Tuning a minibinder against a YceI-like protein

The target is a lipid/polyisoprenoid-binding YceI-like domain-containing protein from unclassified Deltaproteobacteria.

Target sequence: MKFNRVFLLSSVALLAFASNAAAGETYYFGTNAARTNISFVGEAELETILGYTNSVSGSIDADGKGELVIAVADLKTGIDMRDEHLRGADWLDASNNPNIVLKLTSLKANGKKYTYKGTLEIKGKSQEISGEAKVKFVDAEKAAKFMIGDGAWVNVKTSFEIKLADYGVNVPDMVASKVSGTWSIDVDLWGTTQAPKS

Starting minibinder: SSDREKAAAFRNPENQRRFYEFFGDGQYQGSDDELFALMRELLTDEQFEMFKREFRENRDAGERRQFLSWLFLFLFLD

Predicted starting complex, target first:
Amino acid sequence: MKFNRVFLLSSVALLAFASNAAAGETYYFGTNAARTNISFVGEAELETILGYTNSVSGSIDADGKGELVIAVADLKTGIDMRDEHLRGADWLDASNNPNIVLKLTSLKANGKKYTYKGTLEIKGKSQEISGEAKVKFVDAEKAAKFMIGDGAWVNVKTSFEIKLADYGVNVPDMVASKVSGTWSIDVDLWGTTQAPKS
Amino acid sequence: SSDREKAAAFRNPENQRRFYEFFGDGQYQGSDDELFALMRELLTDEQFEMFKREFRENRDAGERRQFLSWLFLFLFLD
Repeated sequence: MKFNRVFLLSSVALLAFASNAAAGETYYFGTNAARTNISFVGEAELETILGYTNSVSGSIDADGKGELVIAVADLKTGIDMRDEHLRGADWLDASNNPNIVLKLTSLKANGKKYTYKGTLEIKGKSQEISGEAKVKFVDAEKAAKFMIGDGAWVNVKTSFEIKLADYGVNVPDMVASKVSGTWSIDVDLWGTTQAPKS
Repeated sequence: SSDREKAAAFRNPENQRRFYEFFGDGQYQGSDDELFALMRELLTDEQFEMFKREFRENRDAGERRQFLSWLFLFLFLD
């Protein structure tokens, strides 16, 4: 038995999703609202619409595959009537399509950053997405030392754009100066190896 | 009337109620002539021409309701 091979496999499993994940960990997201931040911004000529959620559920496994779910009902803009419209049939149609779903097909180390691929489903329509993410690991010993929770932790940060029309949300021309058809999404999520309580 | 006067009329809650009645029960209802008469009172000439053009692109009651709901939220309730 070669000492170096065993240590290499163990080390890789701690550092990367999917690149060499035979002994890797599953990370569960949304267990702490203070460390769950997704925002979306629509910048139009005459208005900027800003929204967010502190709620997500799901996990990313050792292979860099996973599913993350946002309930449309958890999206907020700070304006009650906009929140109602966002959930309504004209936008995201929460009564028929209650969830936004990211299915992650890969998350791999690429130099000092990670690259990801997956599909994003909004309003029942799926689009492929890909991009770069910053991924940081905090082992269980360090997490316990700083009292951030049980288990090991991972932070995933990324930004991307979506076009509302790709998801069947068509902004009328008469309001396009106030509602952008293209929205910027910012993600800052923490996952833990400690499975959520049921 | 001036654009300022139309903007004030546009934000008047009674005119907002009159407009909402065309779609607020979940479907577009009323006559196109009555809707166009109201919108002519409330919109500038340029806006009214845009409204007519875009309204025509919405061929069924569901599409018309959706279009009017967007206008209500982002033009009337700004």

All structures and outcomes here are computed predictions, untested by experiment.

Q: What happens when the starting binder receives p.Glu54Lys, p.Trp70Phe and p.Leu73Phe?

A: The predicted effect is strongly negative, and the binder cannot be placed reliably. Its Glu54 loses the carboxylate that hydrogen-bonds to the backbone of target Asp173 and Met174. Its Trp70, nestled against target His85, Trp91 and nearby hydrophobic residues, becomes a smaller ring. Either change could matter.

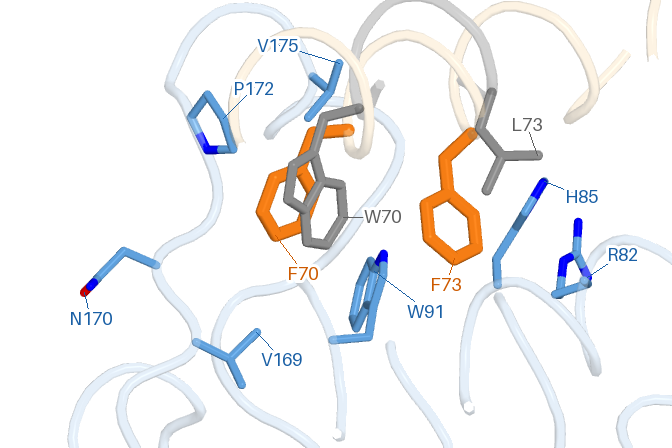
Binder p.Trp70Phe and p.Leu73Phe near target His85 and Trp91, with old side chains gray, new ones orange and target residues blue. These views use one predicted model apiece and draw its polar contacts as dashes; the text follows the consensus of the predictions, so the two can differ.

Q: How do p.Phe51Met, p.Glu54Arg, p.Leu71Met and p.Phe74Ser fare?

A: Their predicted effect is very negative, leaving the complex uncertain. In the starting binder, Phe51 and Leu71 touch target Met174, while Phe74 meets target Ile49, Trp91, Val175 and Val179. Serine probably cannot cover that greasy patch.

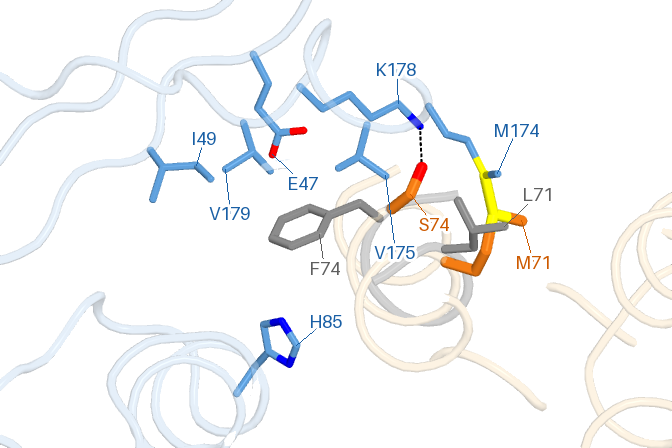
Binder p.Phe74Ser and p.Leu71Met near target Ile49, Met174 and Val175.

Q: What about p.Ser69Gly, p.Leu73Tyr and p.Leu75Met?

A: The predicted effect is positive, making this the current lead. Binder Met75 reaches target Met174 as well as Val175. That may offset two losses: binder Gly69 lacks serine's hydrogen bond to target Asp90, and binder Tyr73 keeps target His85 but leaves Met81.

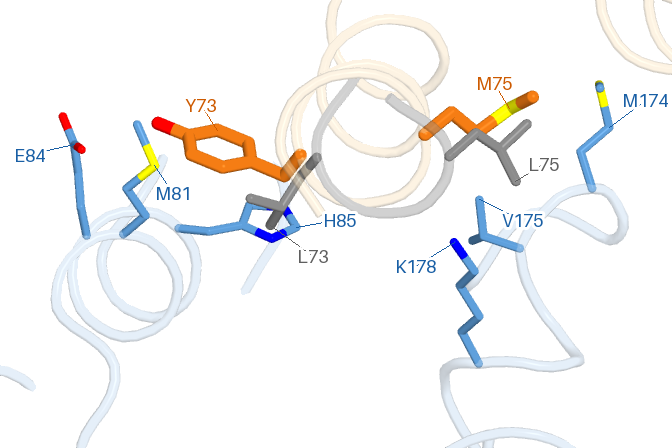
Binder p.Leu73Tyr and p.Leu75Met near target His85, Met174 and Val175.

Q: What follows from p.Glu54Ala, p.Gln66Phe and p.Asp78Glu?

A: A large negative effect is predicted, with no dependable binding arrangement. Alanine cannot make binder Glu54's hydrogen bonds, and phenylalanine may suit target Asp90 less than glutamine does. Binder Asp78, which pairs with target Arg82 in the current lead, is also lengthened.

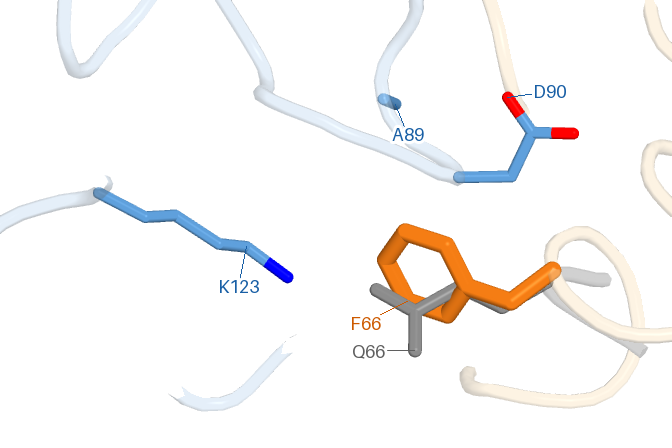
Binder p.Gln66Phe near target Ala89 and Asp90.

Q: How does the current lead respond to p.Glu21Arg, p.Gln66Ser and p.Met75Leu?

A: The predicted effect is positive, and all three carry forward. Binder Ser66 still touches target Asp90, while binder Arg21 has no lasting contact. The restored Leu75 gives up target Met174, so methionine appears dispensable there. Binder Trp70 gains target Val175, which may contribute.

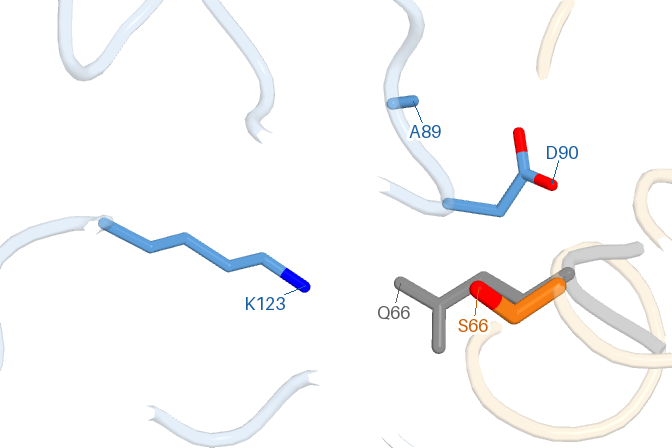
Binder p.Gln66Ser near target Ala89 and Asp90.

Q: What do p.Gln47Arg, p.Glu54Ile, p.Arg65Val and p.Leu71Val do?

A: They have a strongly negative predicted effect, and the binder's placement is unresolved. Hydrophobic replacements cannot reproduce binder Glu54's hydrogen bonds or binder Arg65's salt bridge to target Asp90, a plausible cause.

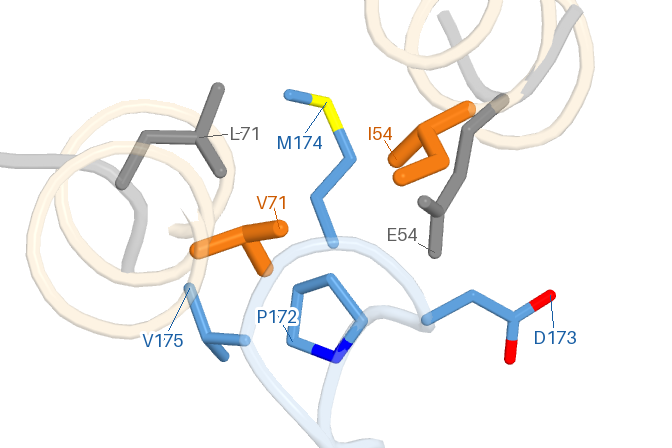
Binder p.Glu54Ile and p.Leu71Val, overlaid on the earlier design's pose, near target Asp173 and Met174.

Q: What comes of p.Arg4Ala, p.Met50Gln, p.Gly69Ser and p.Leu71Val?

A: With a positive predicted effect, this becomes the current lead. Binder Ser69 regains its hydrogen bond to target Asp90. The smaller Val71 only grazes target Met174, but binder Gln50 keeps that contact, and binder Glu54, Phe67 and Leu75 gain it. Binder Ala4 stays off the interface. The restored bond and the repacking may both help.

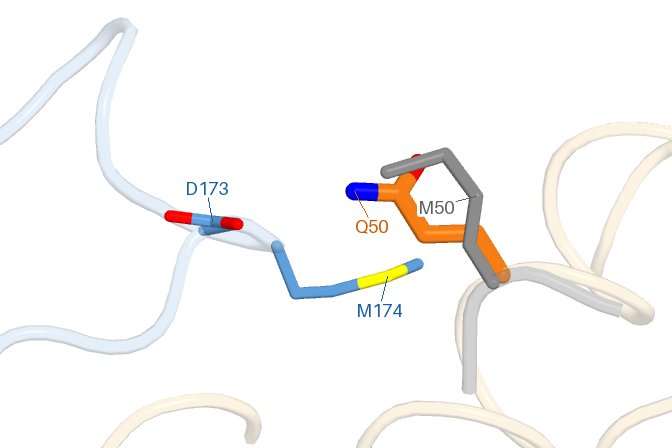
Binder p.Met50Gln near target Asp173 and Met174.

Q: How does a trial of p.Leu43Phe, p.Gln50Asn, p.Leu75Gly and p.Leu77Ala turn out?

A: Its predicted effect is very negative. Binder Phe43 still meets target Met174, but binder Asn50 only brushes it and Gly75 lets go. Binder Ala77 no longer reaches target Met81. The shorter side chains probably leave both methionines less covered, and glycine may loosen its helix.

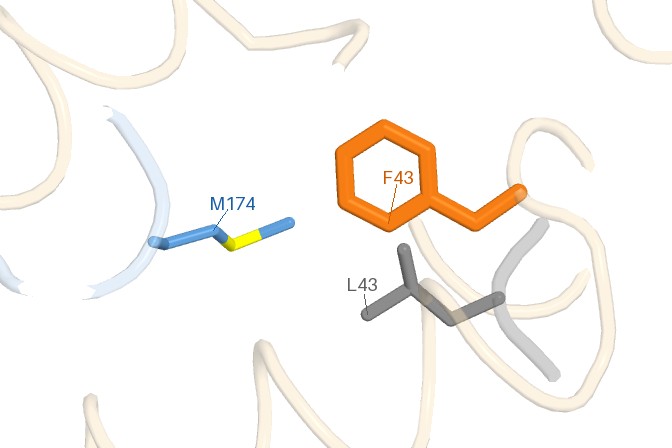
Binder p.Leu43Phe near target Met174.

Q: And p.Gln50Val, p.Phe51Met, p.Tyr73Ser and p.Leu77Val?

A: The prediction is sharply negative, with no trustworthy complex. In the current lead, positions 50 and 51 touch target Met174, position 73 touches target His85, and position 77 touches target Met81. Shrinking all four may remove too much packing.

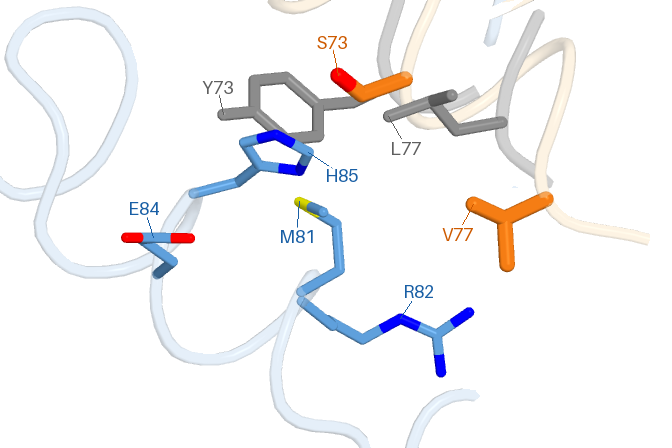
Binder p.Tyr73Ser and p.Leu77Val near target Met81 and His85.

Q: What is the effect of p.Arg18Glu, p.Gly24Ser and p.Phe74Asn?

A: It is predicted to be strongly negative. Of these binder positions, only 74 steadily touches the target. Asparagine keeps target Val175 and a backbone hydrogen bond to target Lys178, but loses target Ile49, His85, Trp91 and Val179. It seems too small and polar for this patch.

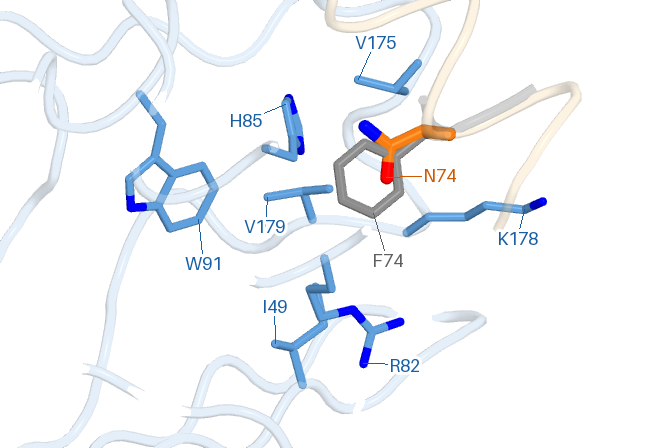
Binder p.Phe74Asn near target Ile49, Trp91 and Val175.

Q: Where do p.Ala4Glu, p.Ala7Leu, p.Asp33Glu and p.Asp78Asn take the design?

A: The predicted effect is negative. Only the binder's terminal position 78 is at the interface. Asparagine replaces a like-charge encounter with target Glu47 by a hydrogen bond, but forfeits the salt bridge to target Arg82. The bridge may be worth more, though the other mutations could contribute.

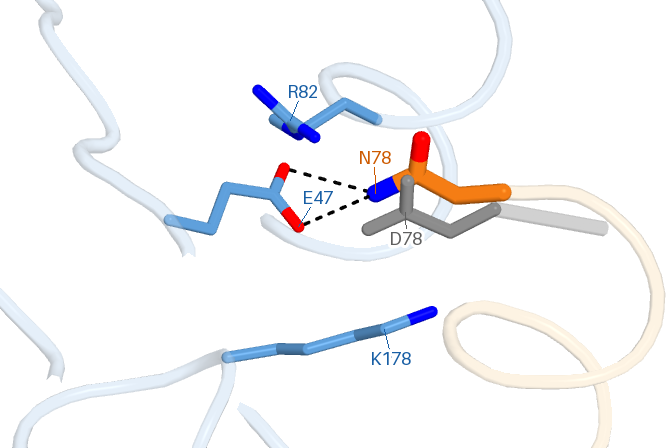
Binder p.Asp78Asn near target Glu47, Arg82 and Lys178.

Q: What happens with p.Asn15Glu, p.Phe55Trp and p.Phe74Asn?

A: A large negative effect is predicted. Binder positions 15 and 55 make no lasting contact, while Asn74 again loses target Ile49, His85 and Trp91. As in the earlier Asn74 trial, binder Arg65's bridge to target Asp90 disappears. The repeat with different companions points toward position 74.

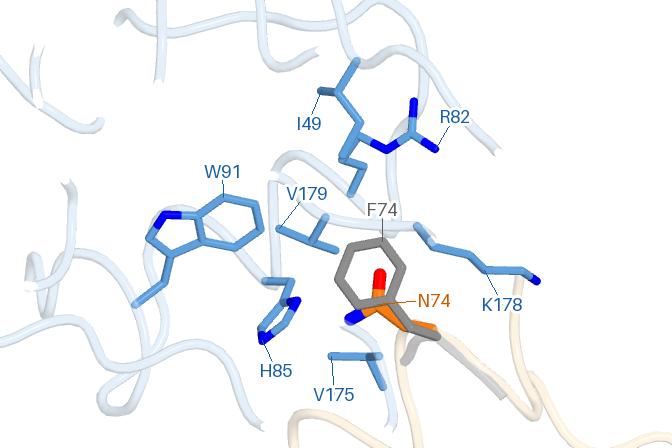
Binder p.Phe74Asn near target His85, Trp91 and Val179.

Q: How do p.Gln47Val, p.Glu54Tyr, p.Ser69Leu and p.Trp70Ile perform?

A: Their predicted effect is very negative, and no reliable placement emerges. Likely costs include replacing the binder's hydrogen-bonding Glu54 and Ser69 and losing the broad ring of its Trp70.

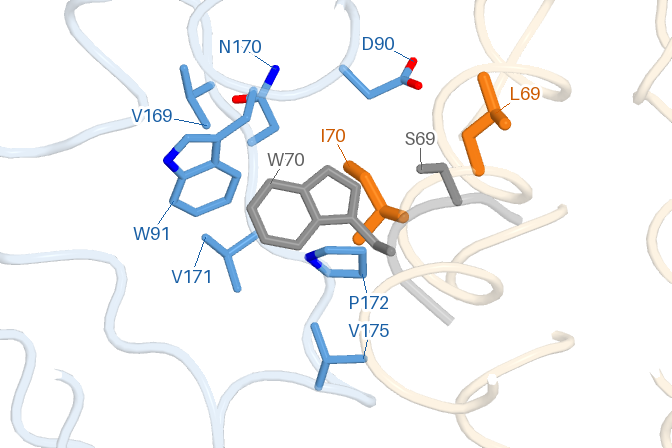
Binder p.Trp70Ile and p.Ser69Leu near target Asp90, Trp91 and Pro172.

Q: What about p.Leu42Arg, p.Ser66Arg, p.Val71Ile and p.Asp78Asn?

A: The predicted effect is strongly negative, with the binding geometry uncertain. Binder Asp78 loses the charge that pairs with target Arg82. The other positions have little or no target contact in the current lead, so contacts do not explain the size of the drop.

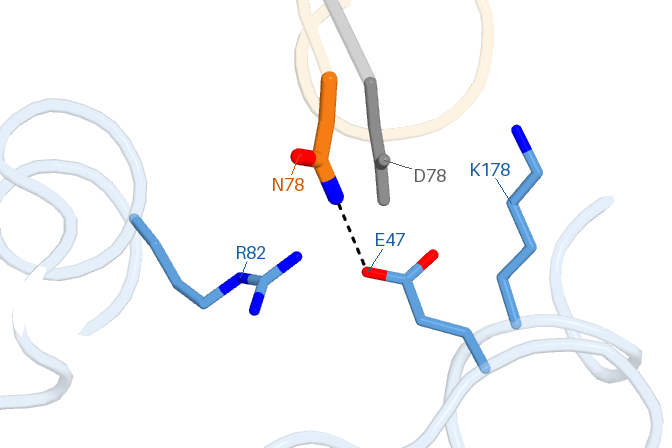
Binder p.Asp78Asn beside target Glu47 and Arg82.

Q: What results from p.Gln47Tyr, p.Ser69His and p.Asp78Arg?

A: The prediction is sharply negative. Binder Tyr47 gains target Met174, and binder His69 adds target His85. Binder Arg78 bridges to target Glu47 but sits near positively charged target Arg82. That repulsion, plus the lost bridge between binder Arg65 and target Asp90, may outweigh the gains.

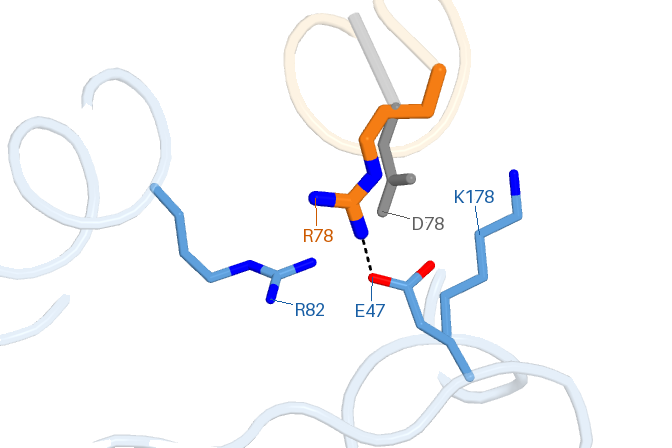
Binder p.Asp78Arg near target Glu47, Arg82 and Lys178.

Q: How do p.Arg65Lys, p.Trp70Asn and p.Tyr73His fare?

A: Together they have a large negative predicted effect. Binder Lys65 keeps the bridge to target Asp90, and binder His73 still meets target His85. Binder Asn70 forms hydrogen bonds but loses target Val169, Val171, Val175 and Val179, suggesting that polar bonds cannot replace tryptophan's hydrophobic bulk.

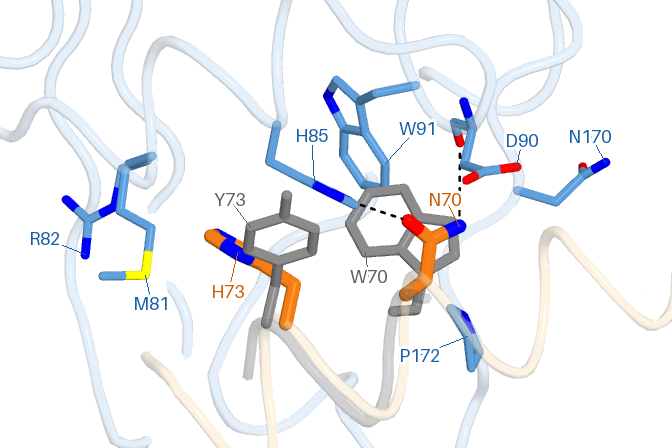
Binder p.Trp70Asn and p.Tyr73His near target His85, Asp90 and Trp91.

The best design overall comes from the seventh trial, with a strongly positive predicted effect relative to the start. It carries p.Arg4Ala, p.Glu21Arg, p.Met50Gln, p.Gln66Ser, p.Leu71Val and p.Leu73Tyr.

Final sequence: SSDAEKAAAFRNPENQRRFYRFFGDGQYQGSDDELFALMRELLTDEQFEQFKREFRENRDAGERRSFLSWVFYFLFLD

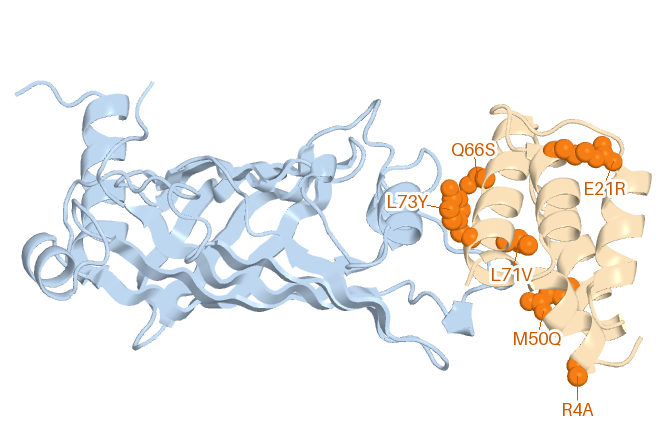
The final complex, with the target pale blue, the binder pale orange and side chains that differ from the start as orange spheres.

Because every trial combines mutations, each position's preference is an inference. The predictions favor large aromatics on the binder's last helix, Trp70 and Phe74, against target His85, Trp91 and nearby valines. They also favor surrounding target Met174 with binder Leu43, Gln50, Phe51, Phe67 and Leu75, with binder Tyr73 on target His85 and binder Leu77 on target Met81.

Among polar contacts, the predictions favor binder Glu54 at the backbone of target Asp173 and Met174, binder Arg65 and a small residue at 69 beside target Asp90, and binder Asp78 near target Arg82. They disfavor combinations that replace binder Glu54 or Asp78, shrink its Trp70 or Phe74, or trim its packing against both target methionines at once.